# Substitutions in a nanobody against a Natrinema cupin

An asparagine on one strand of the target, a cupin from Natrinema, marked the site: it hydrogen-bonded directly to the backbone of a nanobody's third binding loop, CDR3. Around it lay small hydrophobic side chains and loops rich in acidic residues.

Target sequence: MRYSVVDPGDLERVDERPCDLRRLSDAAGMENVAINRFDAEPGEQLPLAYHSHETQEEVFVVLSGTLHVETPDEEFTVPQGSLFAVEPGAPQRAYNPDDADDSVSVIAVGAPAVDGDAVPYEPEE

Starting nanobody (VHH): EVQLVESGGGTVQPGGSLRLSCEVSGTIVRIAGYGWDRQAPGKQRELVATITDDGWTWYADSVKGRFAISRDKDKNTVYLEMNNLKPEDTAVYYCDVYGFRSVGDSERLSWGQGTQVTVSS

Here is the predicted structure of the unmutated complex.
């Protein structure tokens, strides 16, 4: 299949996730990039855990709302229309805070598409 | 390989309490988090609560305020404390472990055989 259009609204929510996740690149049959749509209500986080990837670059493109990203060094806020980029080895946790006014919608892209390259990050207490 | 053994299920009256336990054993690498889901007869399996490896918790609206998930790292055990139980909480409860996938995604790596919770008058 040379071309495809994937509408997140036509996809089922991925099971066992607190945040609404739709797998766009899987639906499009892509193998070299991972592309996911996230919609997080106030208080939800995008990943299950604080982590880093050994080889994968990640970007988060904010479609609506404001994305918050916790890192070991500082907190970032990423407004609608902006992109947050994560180099391999950099830990992060993207989320929508409890006191947010609206949900946040994000397109997340990772390359190369790899499984099992993530390493949990345990912050110092 | 990760193995999970649930326990603590049983029959209680409405308003009662139960504490589920999930002992996690085997090779425990690259785990993003833990969860409990449940399946009532004739219904879809639904996520009830999750706890990340770093301690962040989430609850489904139907159980928020009544259920509490926790983890004992020393014992490699995940708990679900269930209070003010209702007949609609009747289900088989499964403990899950989650691994990371690309780009904020996760995948369920394994789950146990389940423990039955029955809330009846």
């Amino acid at each position: 299949m040379r071309y495809s259009v994937v509408d997140p609204g036509d996809l089922e929510r991925v099971d066992e996730r607190p945040c609404d996740l739709r797998r766009l690149s899987d639906a499009a049959g892509m193998e070299n990039v991972a592309i996911n749509r996230f919609d997080a209500e106030p208080g939800e986080q995008l990943p299950l855990a604080y982590h880093s990837h050994e080889t994968q670059e990640e970007v988060f493109v904010v479609l609506s709302g404001t994305l918050h990203v916790e890192t070991p060094d500082e907190e970032f806020t990423v407004p609608q229309g902006s992109l947050f980029a994560v180099e391999p080895g950099a830990p992060q946790r993207a989320y929508n805070p409890d006191d947010a006014d609206d949900s946040v919608s994000v397109i997340a892209v990772g390359a190369p598409a790899v499984d099992g390259d993530a390493v949990p990050y345990e912050p110092e207490e | 390989e990760v193995q999970l053994v649930e326990s603590g299920g049983g029959t209680v009256q409405p308003g009662g309490s139960l504490r589920l336990s999930c002992e996690v054993s085997g090779t425990i690498v690259r785990i993003a988090g833990y969860g409990w889901d449940r399946q009532a007869p004739g219904k879809q399996r639904e996520l009830v609560a999750t706890i990340t490896d770093d301690g962040w918790t989430w609850y489904a609206d139907s159980v928020k305020g009544r259920f509490a998930i926790s983890r004992d790292k020393d014992k490699n055990t995940v708990y679900l404390e269930m209070n003010n139980l209702k007949p609609e909480d009747t289900a088989v409860y499964y403990c899950d472990v989650y691994g990371f996938r690309s780009v904020g995604d996760s995948e369920r790596l394994s789950w146990g055989q389940g423990t039955q919770v029955t809330v009846s008058s």

All structures and binding effects described here were predicted by computation, and none was measured. Residues are numbered sequentially along each chain, not by an antibody scheme. Each round made substitutions in the parent sequence, meaning the best nanobody so far.

Round 1. Changing serine 102 to alanine in CDR3 left predicted binding about the same. The hydroxyl's hydrogen bonds to target Gln56 and the Val114 backbone disappeared, while the main-chain bond to target Asn36 survived. The hydroxyl therefore seemed to contribute little, and the parent sequence was kept.

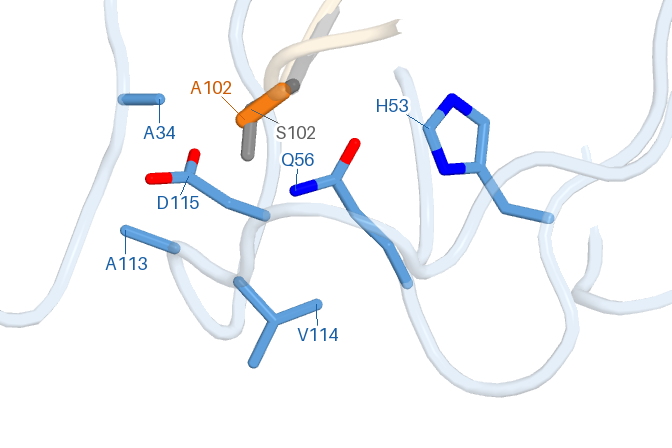
Serine 102 to alanine, with the old side chain gray, the new one orange, and target residues including Gln56 and Val114 blue. These views use one predicted model apiece and draw its polar contacts as dashes; some don't hold up in repeat predictions, and the text doesn't count them.

Round 2. Threonine 52 to valine in CDR2, with arginine 108 to asparagine in CDR3, underperformed in silico. Thr52 had rested against target Leu48 and Ala49, and Arg108 had formed a salt bridge with target Glu16. The variant could not be placed reliably on the target, leaving the cause unclear, and it was dropped.

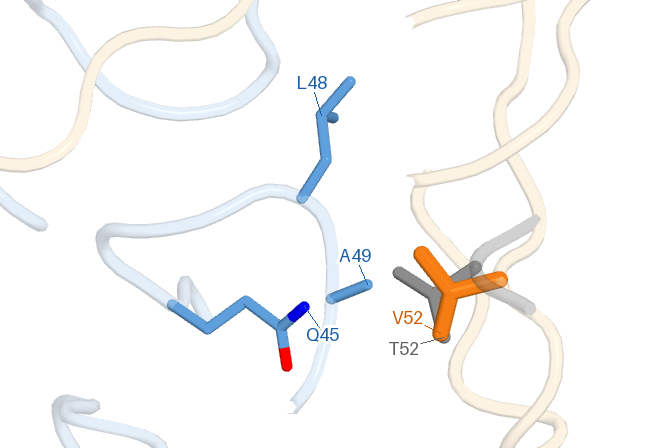
Threonine 52 to valine, laid onto the parent's pose, beside target Gln45, Leu48 and Ala49.

Round 3. Tyrosine 98 to phenylalanine and arginine 108 to isoleucine, both in CDR3, had a neutral predicted effect. Phe98 still met target Leu48, but both positions lost contact with target Glu16. That salt bridge appeared dispensable, at least in this pairing. The parent sequence stayed.

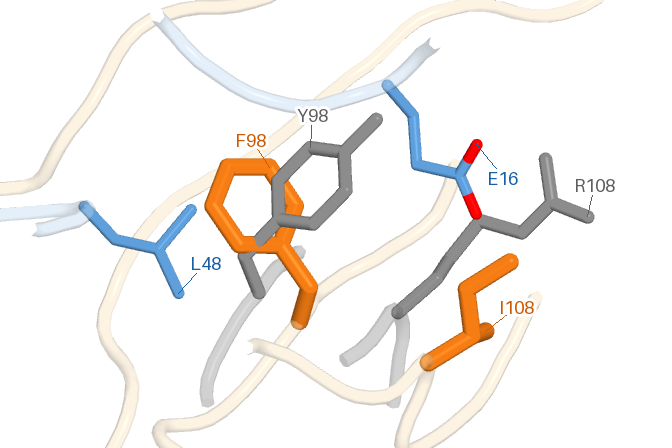
Tyrosine 98 to phenylalanine and arginine 108 to isoleucine, with target Glu16 and Leu48.

Round 4. With tryptophan 56 to histidine in CDR2 and arginine 108 to asparagine, the modelled interface deteriorated. Trp56 had lain against target Gln45, Arg93 and Tyr95, a surface that a smaller ring might cover poorly. However, no dependable pose emerged, and Asn108 was shared with round 2, so histidine could not be singled out. Neither was kept.

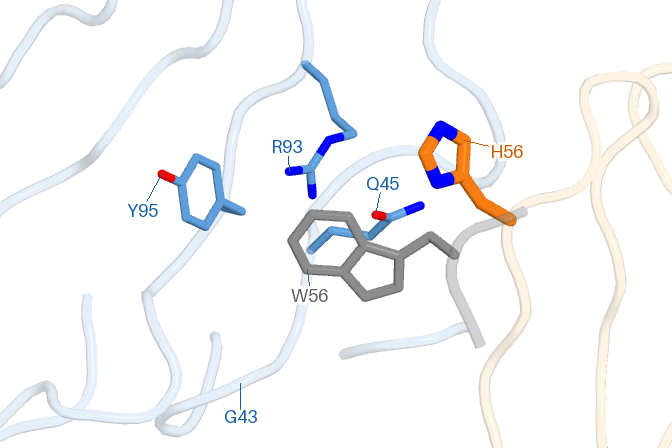
Tryptophan 56 to histidine, near target Gln45, Arg93 and Tyr95.

Round 5. Threonine 52 to alanine and aspartate 53 to proline, neighbours in CDR2, were predicted to boost binding greatly. Ala52 kept target Ala49 but released Leu48. Asp53 had held its negative charge near target Glu122, whereas proline packed against that residue and Pro120. Relief of repulsion plausibly helped, as might a stiffer loop, although the two substitutions were not tested separately. Both entered the parent sequence.

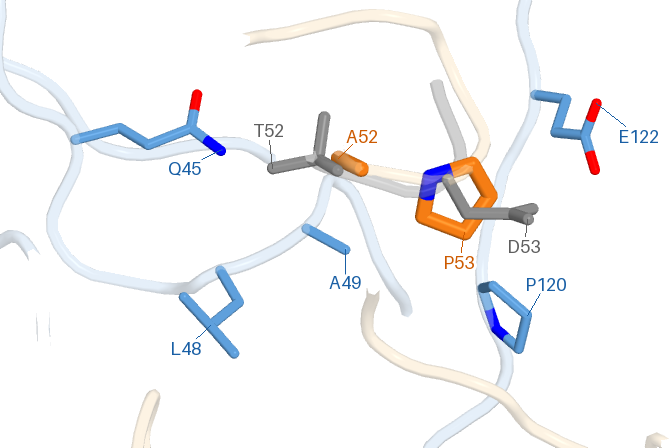
Threonine 52 to alanine and aspartate 53 to proline, with target Ala49, Pro120 and Glu122.

Round 6. For isoleucine 31 to aspartate in CDR1 and tyrosine 98 to leucine, the predicted effect was strongly negative. Ile31 had only grazed target Pro120, while Tyr98 had leaned on target Leu48. The variant found no convincing placement and was discarded. Either a charge at a hydrophobic position or the missing aromatic ring could have unsettled the loops.

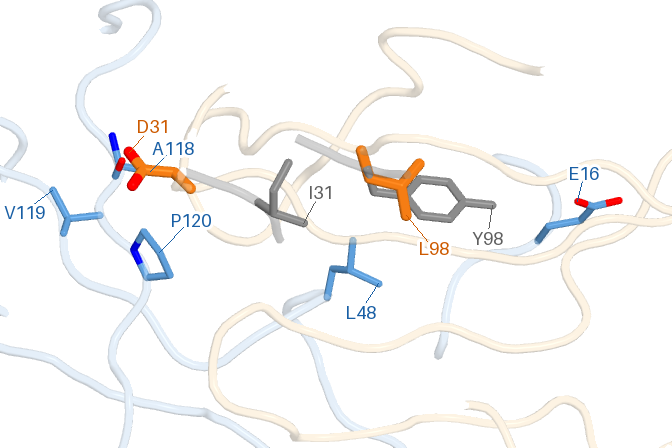
Isoleucine 31 to aspartate and tyrosine 98 to leucine, with target Leu48 and Pro120.

Round 7. Aspartate 105 to lysine in CDR3 was predicted to diminish binding sharply. The aspartate had touched target Leu21 and formed a salt bridge with target Arg23. Lysine probably turned that attraction into repulsion, although its own position could not be modelled with confidence. Asp105 stayed.

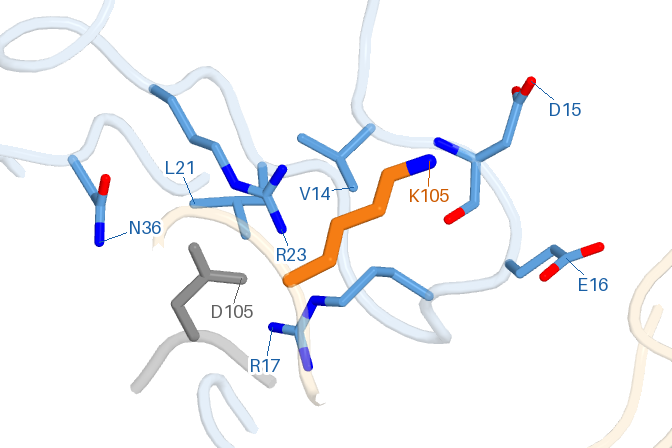
Aspartate 105 to lysine, laid onto the parent's pose, near target Arg17, Leu21 and Arg23.

Round 8. Valine 103 to alanine in CDR3 improved the modelled interface. Alanine gave up target Gly110 but kept the packing with Ala34, Ala108 and Val109 and the backbone bonds to Asn36 and Gln56. Binder Gly104 switched its backbone bond from target Arg17 to Glu58, and binder Asp54 gained a salt bridge with target Arg93. The smaller side chain may have let the loop settle more comfortably. Ala103 was carried forward.

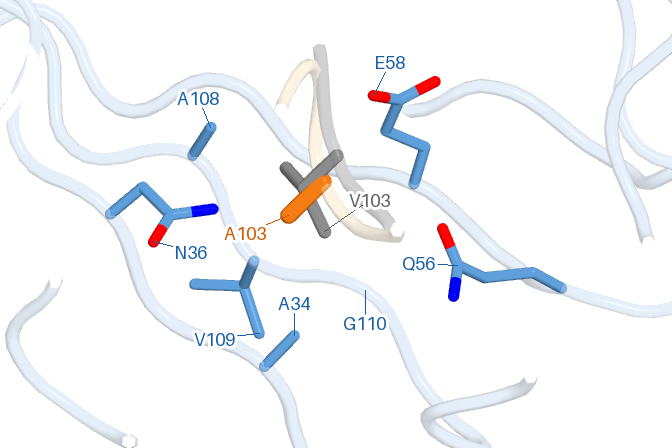
Valine 103 to alanine, among target Ala34, Asn36, Ala108 and Val109.

Round 9. Alanine 103 to valine, combined with arginine 108 to leucine, underperformed in silico. Binder Gly104 returned from target Glu58 to Arg17, and the bridge from binder Asp54 to target Arg93 vanished. This mirrored round 8 and pointed to valine, though Leu108 also gave up the salt bridge to target Glu16. The parent sequence was unchanged.

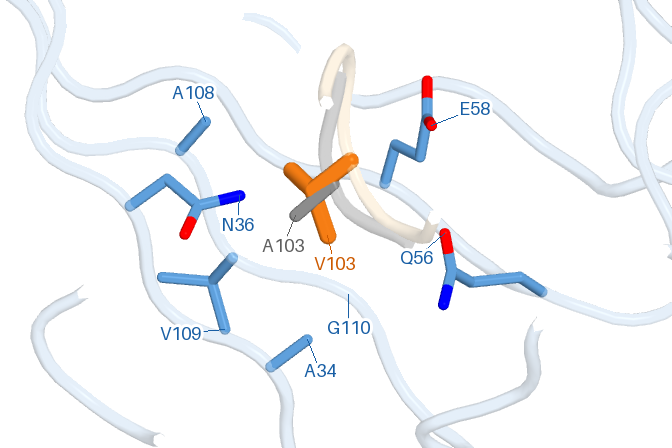
Alanine 103 to valine, with target Ala34, Gln56, Glu58 and Val109.

Round 10. Tryptophan 58 to glutamate in CDR2 and serine 102 to methionine had a strongly negative predicted effect. Trp58 had covered target Pro18, and Ser102 had bonded to target Asn36, Gln56 and Val114. Aromatic rings pack well against proline, so glutamate was a plausible culprit, but the pairing and an uncertain pose left this open. Both were discarded.

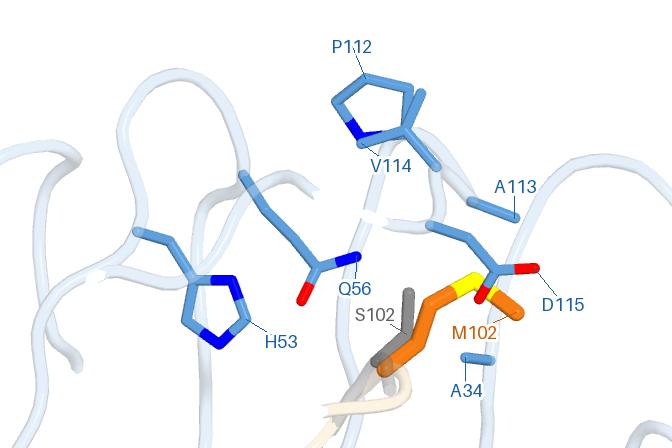
Serine 102 to methionine, near target Gln56, Val114 and Asp115.

Round 11. After threonine 50 to lysine in CDR2 and phenylalanine 100 to tryptophan in CDR3, the modelled interface deteriorated severely. Thr50 had just brushed target Pro18, whereas lysine reached Glu16 and Leu48. Trp100 gained target Leu48 and a backbone bond to Gly116 but lost Val119 and Pro120. These contacts did not explain so large a decline, though two bulkier residues may have crowded the site. Neither was retained.

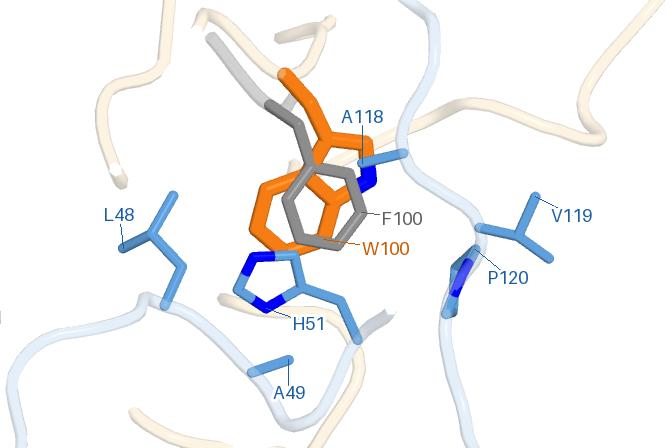
Phenylalanine 100 to tryptophan, with target Leu48, Ala49, His51 and Ala118.

Round 12. Phenylalanine 100 to isoleucine outperformed the parent sequence in silico. Isoleucine held on to target Ala49, His51 and Ala118 while letting go of Val119 and Pro120. Elsewhere, binder Trp58 gained packing against target Glu44, and binder Arg101 lost its salt bridge to target Asp26. A compact, branched hydrophobe apparently fitted better despite its shorter reach, and Ile100 was adopted.

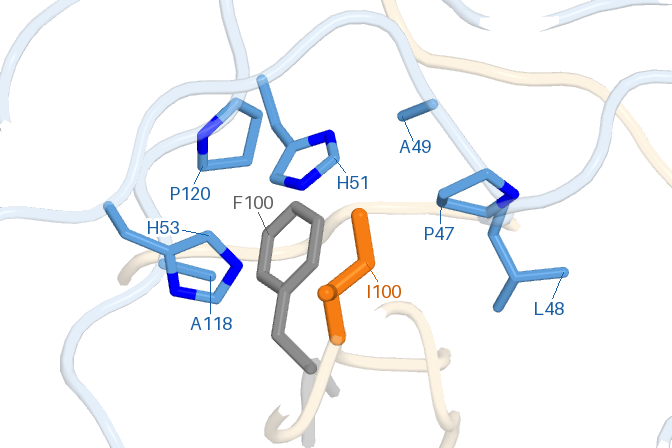
Phenylalanine 100 to isoleucine, with target Ala49, His51, Ala118 and Pro120.

Round 13. Tyrosine 98 to phenylalanine with isoleucine 100 to proline was predicted to diminish binding greatly. Phe98 kept target Leu48, but Pro100 left target Ala49 and His51, touching Gly116 and Ala118. Because Phe98 had been tolerated in round 3, proline was the likelier cause, perhaps by constraining the CDR3 backbone. The pair was rejected.

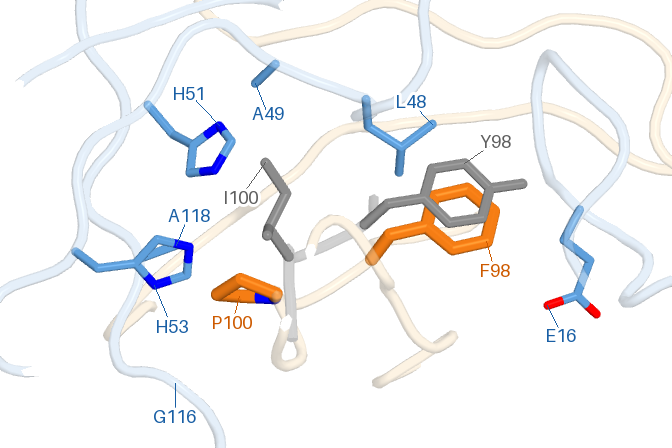
Tyrosine 98 to phenylalanine and isoleucine 100 to proline, with target Leu48, His51 and Ala118.

Round 14. Aspartate 105 to glutamate and serine 106 to tyrosine, both in CDR3, underperformed badly in silico. Glutamate preserved the contacts with target Leu21 and Arg23, including the salt bridge. Tyrosine lay against target Arg17, Pro18 and Leu48 but lost serine's hydrogen bonds to Arg17 and, through the backbone, Arg23. Those losses or the added bulk at either position could have been responsible. Neither was carried forward.

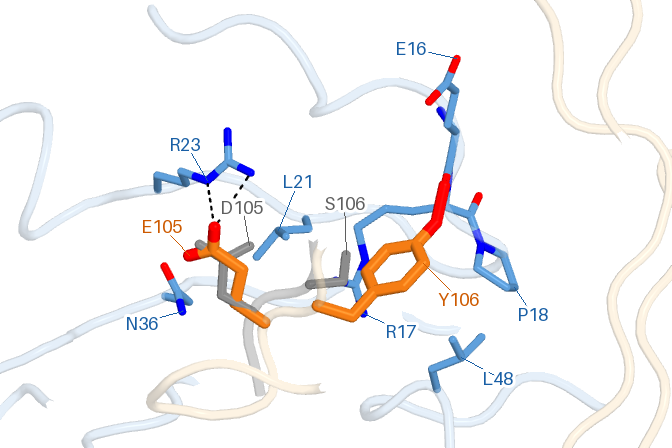
Aspartate 105 to glutamate and serine 106 to tyrosine, with target Arg17, Leu21 and Arg23.

Round 15. For proline 53 to leucine and serine 102 to lysine, the predicted effect was positive. Leu53 met target Glu122 as proline had. Lys102 kept the backbone bond to target Asn36, stretched along Ala34, Ala113 and Val114, and formed a salt bridge with Asp115. Binder Asp54 meanwhile traded target Arg93 for Ala49 and Tyr50. Lysine's long, positively tipped chain seemed well matched to this acidic loop, though its share was not isolated. Both joined the parent sequence.

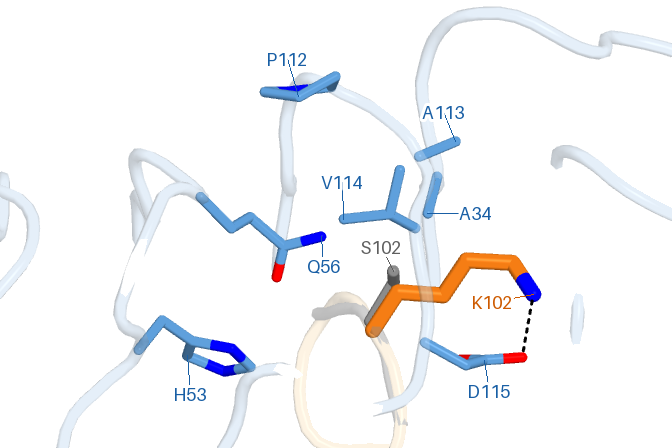
Serine 102 to lysine, beside target Ala34, Ala113, Val114 and Asp115.

Round 16. With alanine 32 to asparagine in CDR1 and tryptophan 56 to tyrosine, the modelled interface deteriorated. Position 32 only skimmed the target in either form. Tyr56 retained target Glu44 and Gln45, lost Pro18, and moved its hydrogen bond from the backbone of Gly43 to that of Gln45. As in round 4, a smaller ring may have covered less, but a second substitution clouded the result. The parent sequence stood.

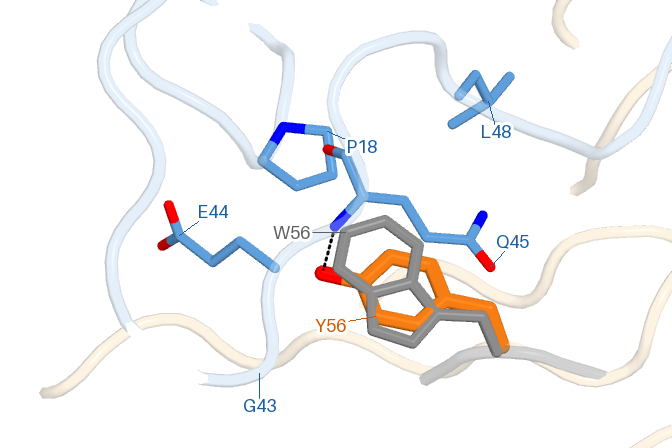
Tryptophan 56 to tyrosine, with target Pro18, Gly43, Glu44 and Gln45.

Round 17. Glycine 104 to asparagine in CDR3 was predicted to diminish binding steeply. Backbone bonds to target Arg17 and Glu58 persisted, and the new side chain added a bond to Glu58 and packing with target Phe38, Pro47 and Phe60. The contacts alone did not explain the outcome. Backbone strain or the cost of burying an amide might have outweighed them, and glycine stayed.

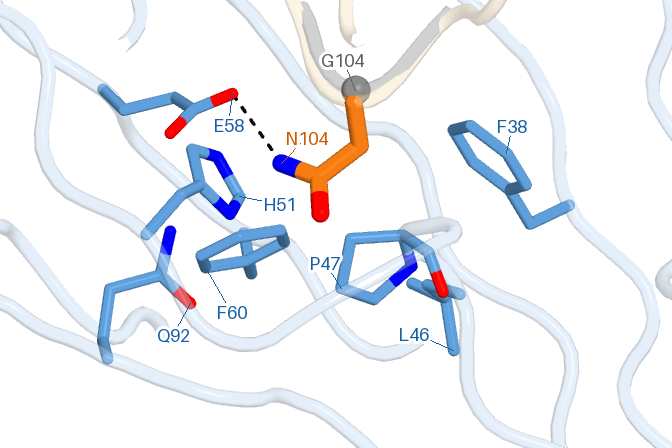
Glycine 104 to asparagine, among target Phe38, Pro47, Glu58 and Phe60.

Round 18. Tryptophan 58 to phenylalanine had a large negative predicted effect. Phenylalanine still touched target Pro18, but lost the hydrogen bonds to its backbone and to target Glu44, along with the Glu44 packing. The position seemed to need the breadth and NH donor of tryptophan's indole ring, so Trp58 was retained.

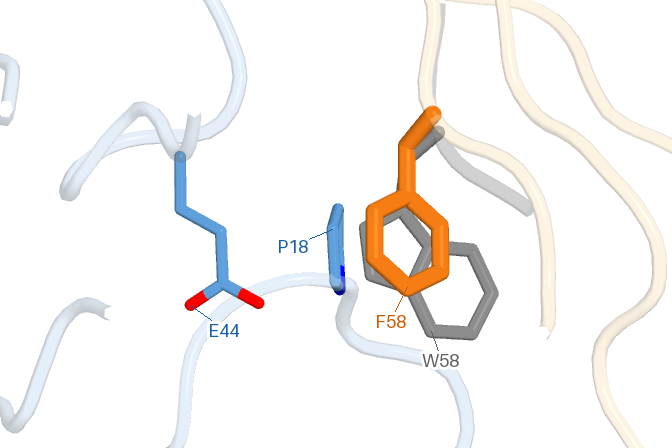
Tryptophan 58 to phenylalanine, with target Pro18 and Glu44.

The best design overall came from round 15. It differed from the start by Ala52, Leu53, Ile100, Lys102 and Ala103, far outperformed it in silico, and had a confidently modelled interface.

Final nanobody: EVQLVESGGGTVQPGGSLRLSCEVSGTIVRIAGYGWDRQAPGKQRELVATIALDGWTWYADSVKGRFAISRDKDKNTVYLEMNNLKPEDTAVYYCDVYGIRKAGDSERLSWGQGTQVTVSS

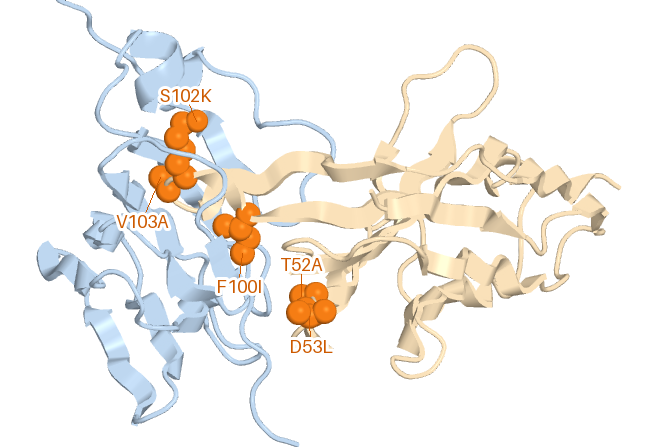
The whole final complex, with the target pale blue, the binder pale orange, and side chains that differ from the start as orange spheres.

For this target, the predictions favored a closely fitting CDR3. That meant a branched hydrophobe at binder position 100 against target Ala49, His51 and Ala118, and alanine at 103 and glycine at 104, whose backbones bonded to the target's strands. Complementary charges flanked these small residues, with binder Lys102 facing target Asp115 and binder Asp105 facing target Arg23, while binder Ser106 bonded to target Arg17.

In CDR2, the predictions favored a small residue at 52 paired with an uncharged one at 53 beside target Glu122, and tryptophan at 58 and probably 56 over target Pro18 and Glu44. They argued against reversing the charge at 105, enlarging 103 or 104, replacing the indole at 58 and, less certainly, placing proline at 100 or a bulky ring at 106. Added contacts were a poor guide on their own, and fit and charge appeared to matter more.